The target was a bacterial DUF1902 domain-containing protein.

Target sequence: MLSKDIRVEAFWDEEAQVWVASSDDVPGLITEADTMEHLMKKLKILIPELLQANGLLDEPGAVDIPIHLLGQWQEVIKTKSRNG

Starting antibody Fv, numbered sequentially along each chain: VH: EVQLVESGPALVKPTQTLTLTCSFSGFSLSTSFAGVSWIRQPPGKALEWLALINANKITEYITYSSSLKTRLTISKDTSKSQVVLTMTNMDPVDTATYYCARTLEGTSWSNVDFGLWGRGTLVTVSS VL: QPVLTQPPSASGTPGQRVTISCSGSSSNIGKSSFSWYQQVPGTAPKLLIYGNDKRPSGVPDRFSGSKSATSASLAISGLQSEDEADYYCAASRRRGRIRAVFGGGTKLTVL

Folding the sequences together gives this model.
Amino acid sequence: MLSKDIRVEAFWDEEAQVWVASSDDVPGLITEADTMEHLMKKLKILIPELLQANGLLDEPGAVDIPIHLLGQWQEVIKTKSRNG
Amino acid sequence: EVQLVESGPALVKPTQTLTLTCSFSGFSLSTSFAGVSWIRQPPGKALEWLALINANKITEYITYSSSLKTRLTISKDTSKSQVVLTMTNMDPVDTATYYCARTLEGTSWSNVDFGLWGRGTLVTVSS
Amino acid sequence: QPVLTQPPSASGTPGQRVTISCSGSSSNIGKSSFSWYQQVPGTAPKLLIYGNDKRPSGVPDRFSGSKSATSASLAISGLQSEDEADYYCAASRRRGRIRAVFGGGTKLTVL
Repeated sequence: MLSKDIRVEAFWDEEAQVWVASSDDVPGLITEADTMEHLMKKLKILIPELLQANGLLDEPGAVDIPIHLLGQWQEVIKTKSRNG
Repeated sequence: EVQLVESGPALVKPTQTLTLTCSFSGFSLSTSFAGVSWIRQPPGKALEWLALINANKITEYITYSSSLKTRLTISKDTSKSQVVLTMTNMDPVDTATYYCARTLEGTSWSNVDFGLWGRGTLVTVSS
Repeated sequence: QPVLTQPPSASGTPGQRVTISCSGSSSNIGKSSFSWYQQVPGTAPKLLIYGNDKRPSGVPDRFSGSKSATSASLAISGLQSEDEADYYCAASRRRGRIRAVFGGGTKLTVL
């Protein structure tokens, strides 16, 4: 039985133009997608498989898996001097 | 016993493509959550990380050094217990000892804890 | 600008405590944990510390690690002549894709 919600962190990679997701609660989880929607679709498949492979699910198909997905985007907004 | 062994040419001419193979035993890529990386060290200089590939089939993930990514390809063959690195357009500055290394089992992918290293293979790039 | 900065050298006498620093930045390292490696000349690196402060089996407890913000420190107490080696810190560069990074290394001389 899971002791708390699964926490997934996603960071935007500006160079690669993808969200990259990982989780300390799901050993082996690393995946990426160009949008958060596509990322969530991947996570819905990968998280149950990885939890089961790690022996972290009590019974197959008997338990909903609550997750929290936190997205982080860091950027510098540059301002220009007015030219006139 | 768990082991990694690097193999490949000792001498490469400039512009040629280098192919290195990391052969491992004592663990299975199909059941491991470890990552396998290539790391190089020019003579008398610091370690430089090159690439990482996951060791399992559930999450197929590959990442490269930003400065070298256009020259690098990493792949795995779980049936042969091998990870392969190719590096194109070799130059004398690429002369280094090349290591393969595996992350600790059971650690998060976000940690790069290289617990097991091969002995390394020296690659000299010279005309 | 190197992502992880280490002093190029350190020294101590047998029995002393020596520390080696490893400085990163929040924009490049974030929440990553640090690892430390010992490399005796002519050999492959060996993992000394992972997860900021954990020792793998077989590493003596006179080696210890710590983290403060985006910087890390390796401490060696009871310095011995066999500790003379190169020491590297490493972390994952955390701005999206996971990219390992090593510090420039510190050459420890035992006087």

Every statement about binding rests on computed structures, and neither structures nor outcomes were measured.

## Candidate 1

The heavy F33N/W109F change was predicted to help binding. In CDR-H1, Phe33 had rested on target Gly28 and Asn54, whereas Asn33 lay against Pro27 and Gly28 and hydrogen-bonded to Asn54, plausibly a better match for that polar amide. In CDR-H3, Phe109 kept the tryptophan's contact with target Ile30 but not Gly28. Heavy Thr59 and Tyr61 lost hydrogen bonds, yet the pair of mutations prevailed and this design became the incumbent.

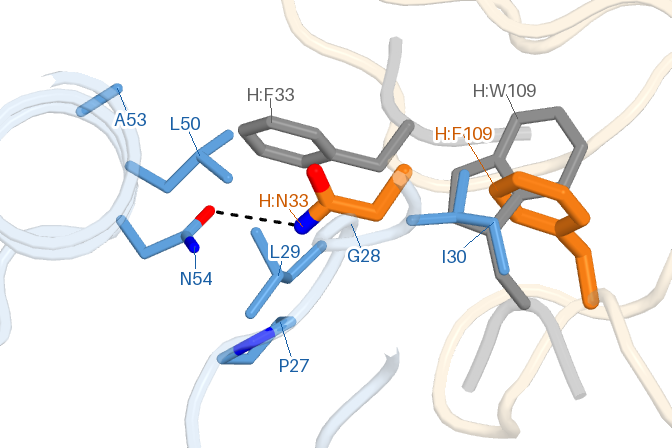
Heavy F33N/W109F near target Gly28, Ile30 and Asn54, with old side chains gray, new ones orange and target residues blue. Throughout, dashed lines are the polar contacts of just the one model drawn; the text follows the consensus of the predictions, so the two can differ.

## Candidate 2

With light G96Y/R97K, the modelled association with the target seemed to hold. In CDR-L3, Tyr96 packed against target Phe11 and Asp13, which glycine had only grazed. Lys97 preserved the backbone hydrogen bond to Asp13 and the salt bridge to Glu32, but lost arginine's packing on Asp13 and Ala16. Gains and losses may have cancelled, and the incumbent stayed.

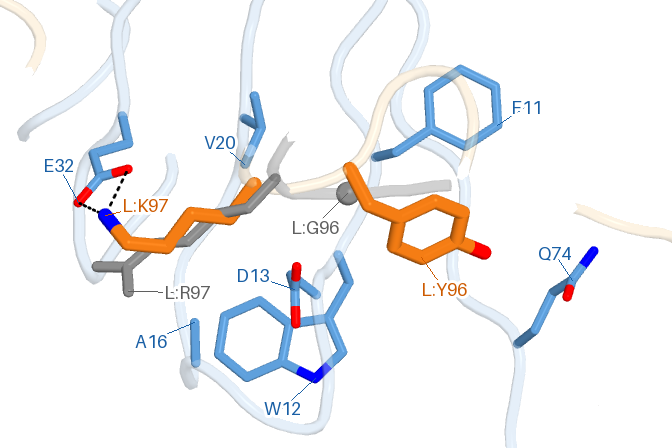
Light G96Y/R97K beside target Phe11, Asp13, Ala16 and Glu32.

## Candidate 3

Predicted affinity following heavy N33F/S108G, with the incumbent as reference, decreased. The restored Phe33 leaned on target Leu50, Ala53 and Asn54, forfeiting the hydrogen bond and the Pro27–Gly28 contacts. In CDR-H3, glycine exchanged serine's faint contact with target Asp24 for equally faint ones nearby. Either mutation could have been responsible.

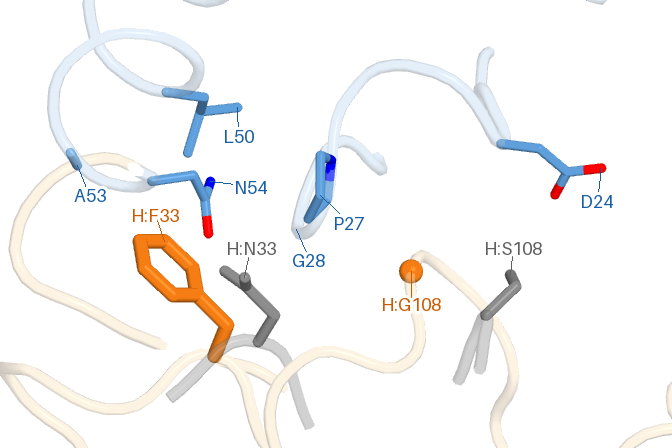
Heavy N33F/S108G with target Asp24, Pro27, Gly28, Leu50 and Asn54.

## Candidate 4

The heavy N33F/I58V and light R94L change was computed to be neutral for binding. This time Phe33 stayed on target Pro27, Gly28 and Asn54. Val58 in CDR-H2 met target Glu49 and Leu50 as isoleucine had, and light position 94 made no lasting contact with either side chain. The Asn33 hydrogen bond thus appeared dispensable here, although nothing was carried forward.

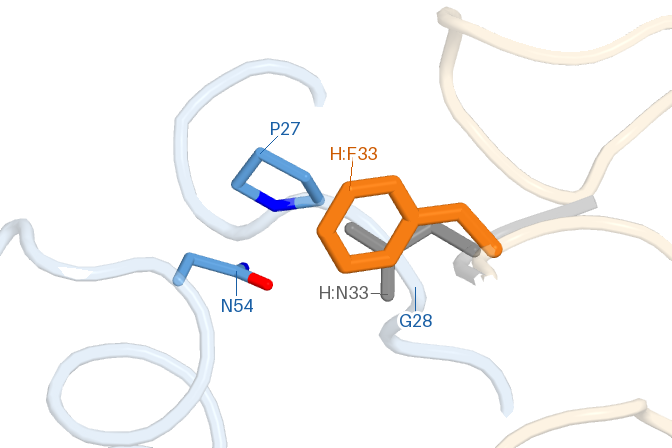
Heavy N33F against target Pro27, Gly28 and Asn54.

## Candidate 5

With heavy Y61R and light R99K, the predicted association seemed to deteriorate sharply, and no reliable complex emerged. Tyr61 in CDR-H2 had covered target Val20 and Ile30, while Arg99 had paired with Glu15. Since lysine retains the charge, the likelier cause was replacing an aromatic ring with a charged chain on a hydrophobic patch.

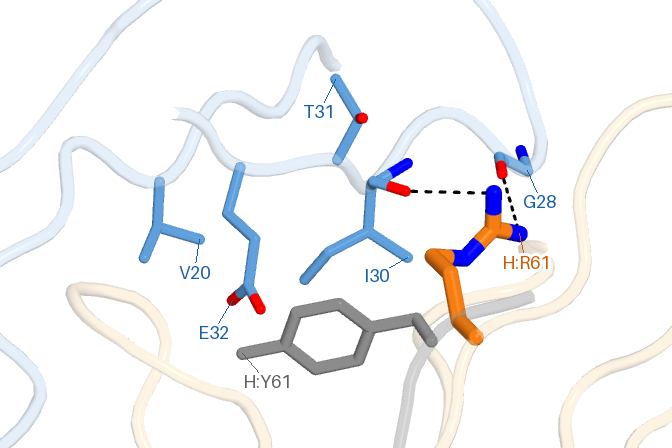
Heavy Y61R near target Val20, Ile30 and Glu32.

## Candidate 6

Predicted affinity following heavy N33D/S108I and light G96Y fell far below the incumbent's, leaving the binding mode uncertain. Tyr96 had been tolerated in candidate 2, which cast suspicion on the heavy chain. Asp33 introduced charge where a neutral amide had bonded to target Asn54, and Ile108 brought hydrophobic bulk where serine had brushed Asp24.

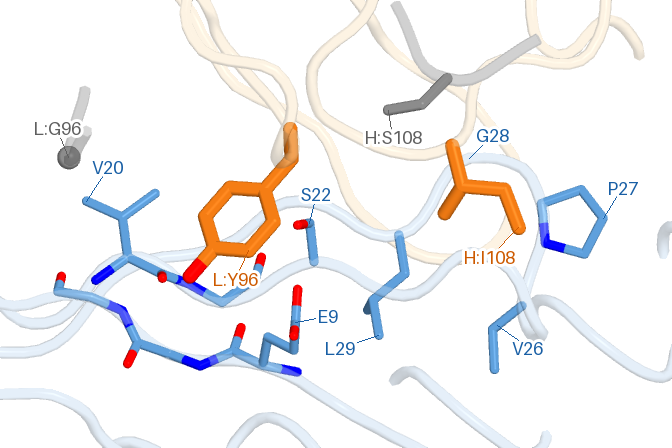
Light G96Y and heavy S108I, overlaid on the earlier pose, near target Phe11, Val20 and Ser22.

## Candidate 7

The heavy Y61R and light R94K/G96R change was predicted to hurt binding severely. The binder could not be placed with confidence. Neither light residue had contributed much contact, so removing Tyr61 from target Val20 and Ile30 was again a plausible cause, though arginine might also have crowded the space around Gly96.

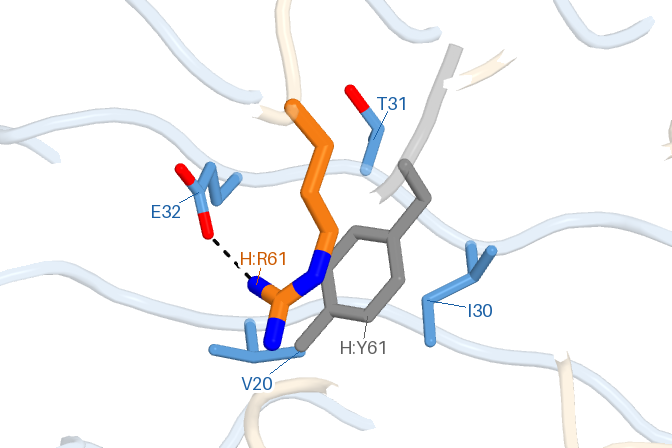
Heavy Y61R beside target Val20, Ile30 and Glu32.

## Candidate 8

With heavy N56R/T59S/Y61R, the modelled association seemed to collapse, yielding no dependable pose. All these mutations lay in CDR-H2. Arginine replaced Asn56, which had skimmed target Gly28 and Leu50, serine removed a methyl group from Thr59 beside Leu46, and the Tyr61 ring was lost. The loop probably no longer suited the nonpolar surface opposite.

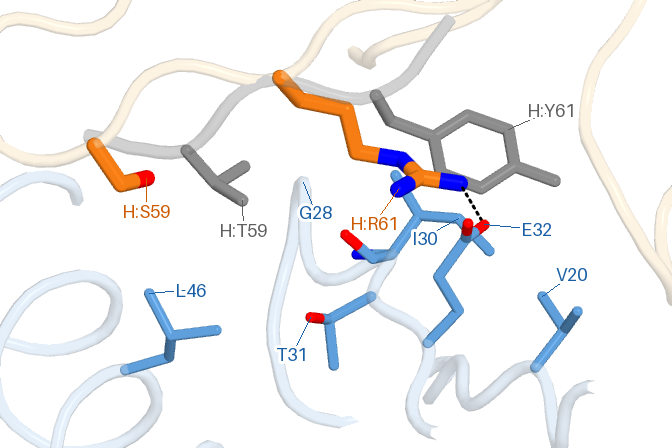
Heavy T59S/Y61R with target Val20, Ile30 and Leu46.

## Candidate 9

Relative to the incumbent, predicted affinity following heavy N33D/Y61R and light R95P decreased steeply, and the pose was unresolved. Both heavy mutations had appeared in earlier losses. Proline additionally removed the arginine lying on target Phe11 and may have distorted CDR-L3, but the effects could not be separated.

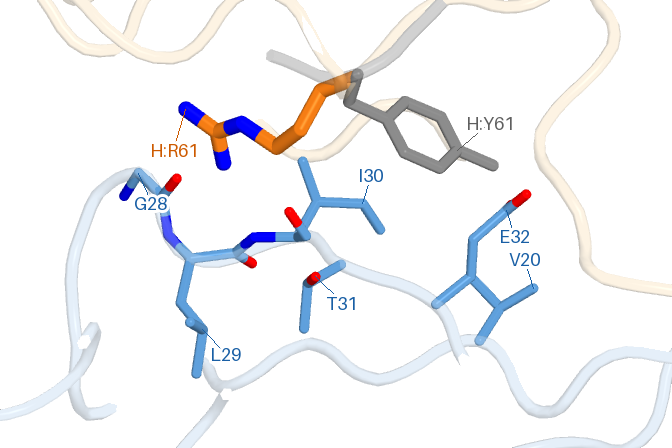
Heavy Y61R, superimposed on the earlier pose, near target Val20 and Ile30.

## Candidate 10

The heavy Y61A and light R95K/G96S change was expected to hurt binding greatly, and gave no trustworthy complex. The light mutations, near target Phe11, were chemically mild. Alanine added no charge at heavy position 61, suggesting that losing the tyrosine's coverage of target Val20 and Ile30 was damaging in itself.

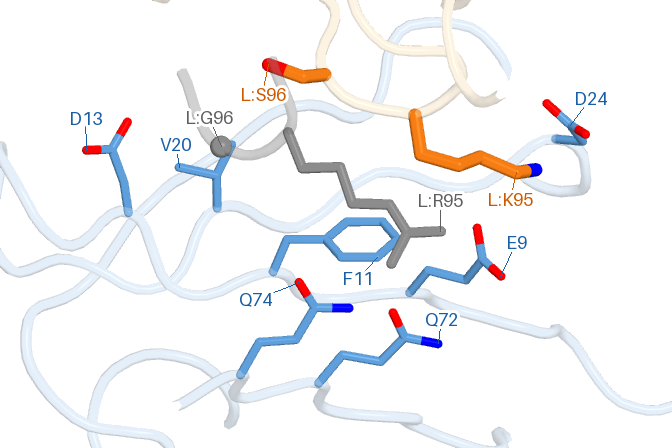
Light R95K/G96S, placed on the earlier pose, near target Phe11, Asp13 and Val20.

## Candidate 11

With heavy T59V and light R95N, the predicted association seemed to improve. Thr59 had touched target Leu46, whereas valine, similar in shape but lacking the hydroxyl, settled against Ile30 and Leu50. Asn95 maintained arginine's contact with target Phe11. A better hydrophobic match in CDR-H2 was a reasonable, though unisolated, explanation. Both mutations entered the incumbent.

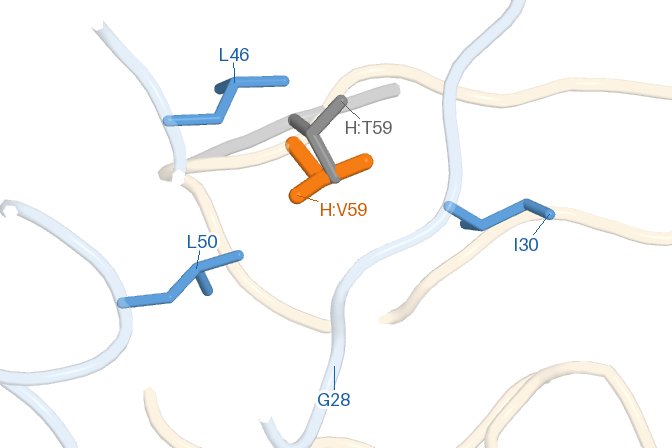
Heavy T59V among target Ile30, Leu46 and Leu50.

## Candidate 12

Predicted affinity following heavy N54F/S108N/F109P, with the incumbent as reference, increased. Heavy Asn54 in CDR-H2 had made no stable contact, but phenylalanine reached target Gly28 and Ile30. Asn108 hydrogen-bonded to target Ser22 and Asp24, where serine had only approached the surface. Pro109 extended packing from Ile30 to Gly28 and Leu29, perhaps also stiffening CDR-H3. Heavy Asn56 gained a hydrogen bond to the Gly28 backbone, while light Arg99 lost a salt bridge to Asp13. The mutations were retained together.

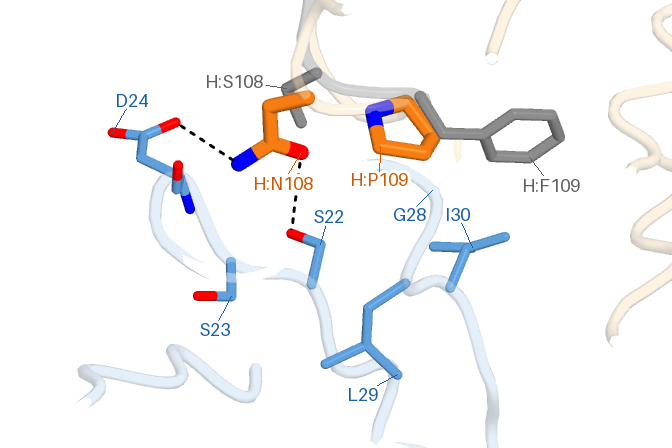
Heavy S108N/F109P along target Ser22, Asp24, Gly28, Leu29 and Ile30.

## Candidate 13

The heavy S110K and light R94K change was neutral for predicted binding. Lys110, like serine, scarcely reached target Ser22. Lys94 gave up the salt bridge that arginine had by then formed with target Glu9, and heavy Asn108 lost its bond to Ser22. A new hydrogen bond from light Asn95 to target Gln74 may have compensated. The incumbent stood.

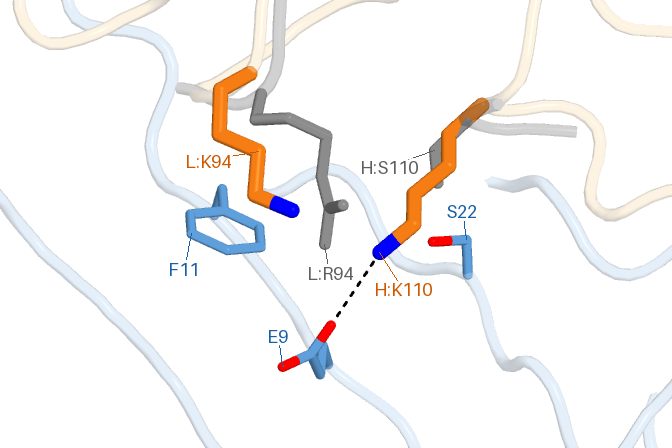
Light R94K and heavy S110K near target Glu9, Phe11 and Ser22.

## Candidate 14

With heavy I58V/S110K and light R94K, the computed association seemed to hold. Val58 preserved the contacts with target Glu49 and Leu50. Lys110 now packed on Ser22, and Asn108 again lost its bond there, hinting that these neighbours competed. The Glu9 salt bridge also disappeared, and the mutations were not adopted.

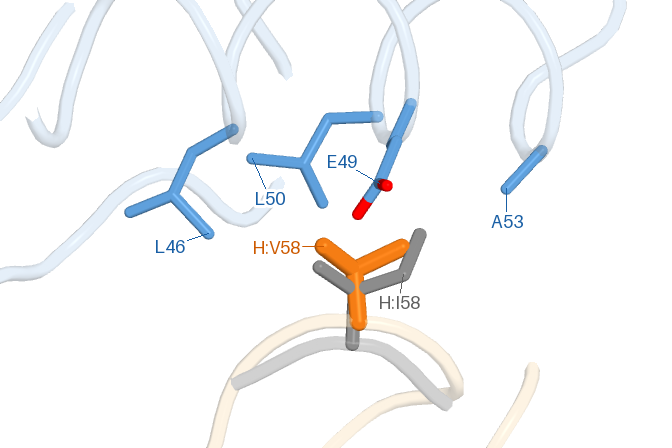
Heavy I58V facing target Glu49 and Leu50.

## Candidate 15

Predicted affinity following heavy F54Q/P109E dropped far below that of the incumbent. Neither glutamine nor glutamate held any contact, leaving the target's Gly28–Ile30 stretch without these nonpolar partners. Heavy Asn33 and Asn108 lost their hydrogen bonds to target Asn54 and Asp24, respectively. Polar side chains seemed poorly suited to this patch, and glutamate may have been repelled by the acidic target.

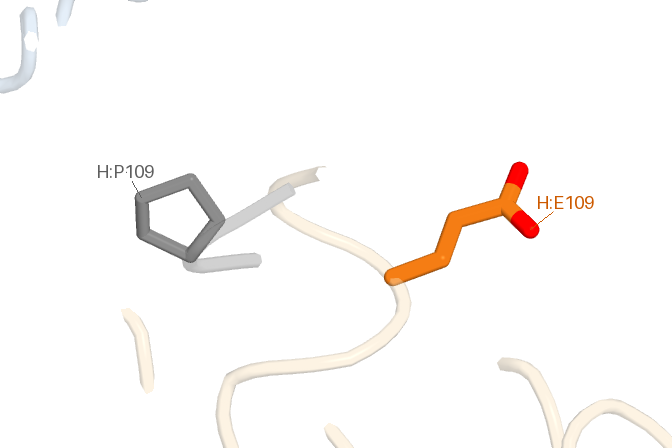
Heavy P109E, with the old binder overlaid on the new pose and no target residue near enough to draw.

## Candidate 16

The heavy I58P/Y61K change was predicted to hurt binding drastically, with no credible pose remaining. Ile58 had packed on target Glu49 and Leu50, and Tyr61 on Ile30 and Glu32, also hydrogen-bonding to the latter. Lysine could in principle pair with Glu32 but offered no ring, and proline may have bent CDR-H2.

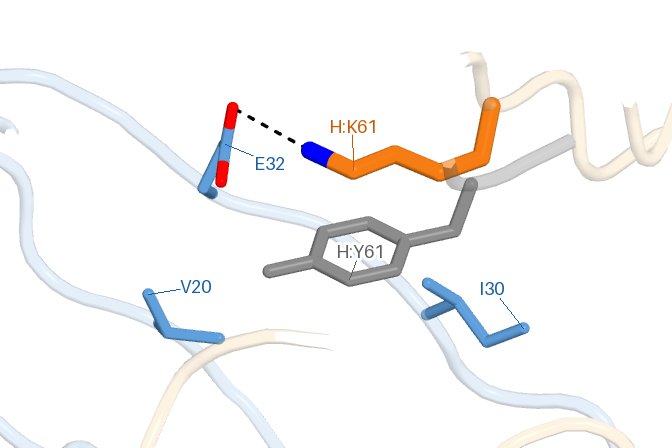
Heavy Y61K near target Val20, Ile30 and Glu32.

## Candidate 17

With heavy N108K and light G96R, the modelled association seemed to deteriorate. Lys108 traded hydrogen bonds with target Ser22 and Asp24 for a salt bridge to Asp24, and Arg96 formed one with Asp13, which glycine had merely brushed. However, heavy Asn33 and Pro109 both left Gly28, and the hydrogen bond to target Asn54 broke. The longer side chains apparently disturbed the fit more than their charges repaid.

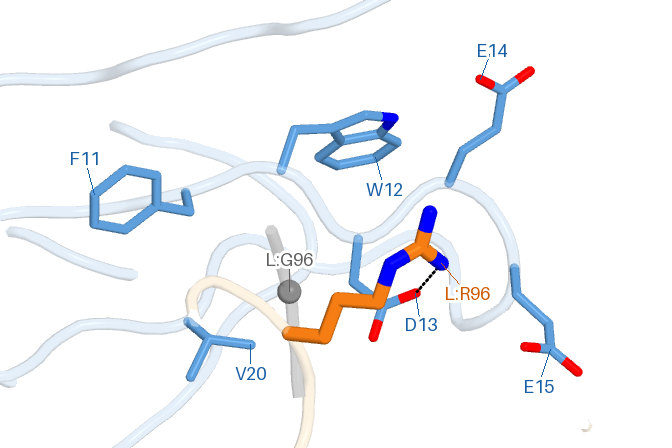
Light G96R beside target Phe11, Asp13 and Glu15.

## Candidate 18

Against the incumbent, predicted affinity following heavy I58V and light R94K was maintained. Valine again reproduced isoleucine's contacts with target Glu49 and Leu50, while Lys94 rested on Phe11 instead of pairing with Glu9. That salt bridge therefore seemed to matter little, and the incumbent was unchanged.

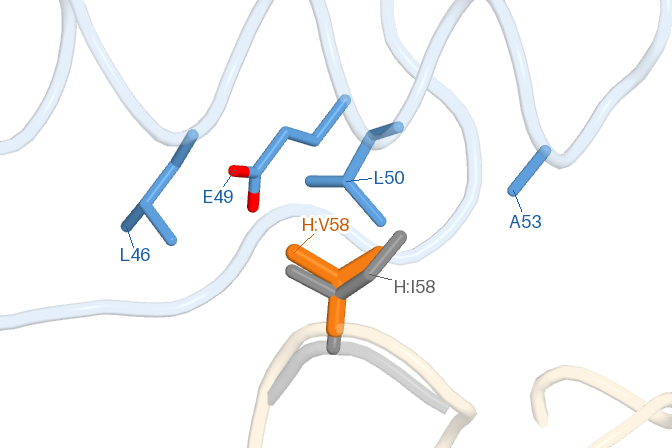
Heavy I58V alongside target Glu49 and Leu50.

## The resulting design

Candidate 12 was the best overall, with a confidently modelled interface and far better predicted binding than the starting Fv. It carried heavy F33N/N54F/T59V/S108N/W109P and light R95N.

Final sequence: VH: EVQLVESGPALVKPTQTLTLTCSFSGFSLSTSNAGVSWIRQPPGKALEWLALIFANKIVEYITYSSSLKTRLTISKDTSKSQVVLTMTNMDPVDTATYYCARTLEGTNPSNVDFGLWGRGTLVTVSS VL: QPVLTQPPSASGTPGQRVTISCSGSSSNIGKSSFSWYQQVPGTAPKLLIYGNDKRPSGVPDRFSGSKSATSASLAISGLQSEDEADYYCAASRRNGRIRAVFGGGTKLTVL

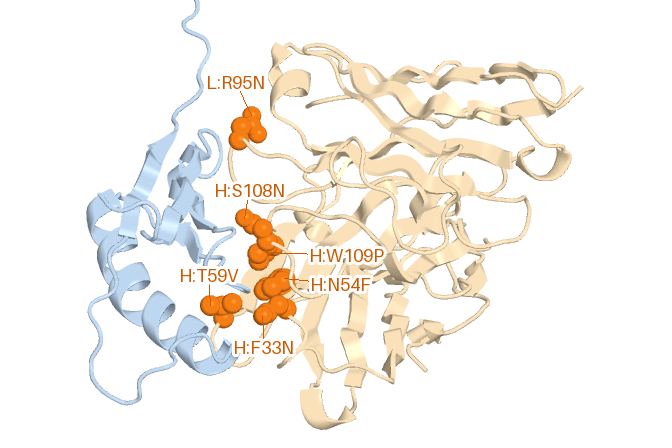
The final complex, with the target pale blue, the binder pale orange and side chains differing from the start as orange spheres.

The predictions favored nonpolar cover of target Gly28–Ile30, supplied by heavy Phe54, Pro109 and Tyr61 and light Ile98. Every replacement of Tyr61 accompanied a severe predicted loss, although none was tried alone. Aliphatic residues at heavy positions 58 and 59 suited the helix bearing target Leu46 and Leu50, with isoleucine or valine serving at 58.

Around this core, the models favored neutral amides: heavy Asn33 for target Asn54, Asn56 for the Gly28 backbone, and Asn108 for Ser22 and Asp24. A basic residue at light position 97 paired with target Glu32 while its backbone bonded to Asp13. They disfavored combinations that removed the Tyr61 ring, made heavy positions 54 and 109 polar, placed aspartate at heavy 33, or added long cationic side chains at heavy 108 and light 96, where salt bridges came at the expense of close fit.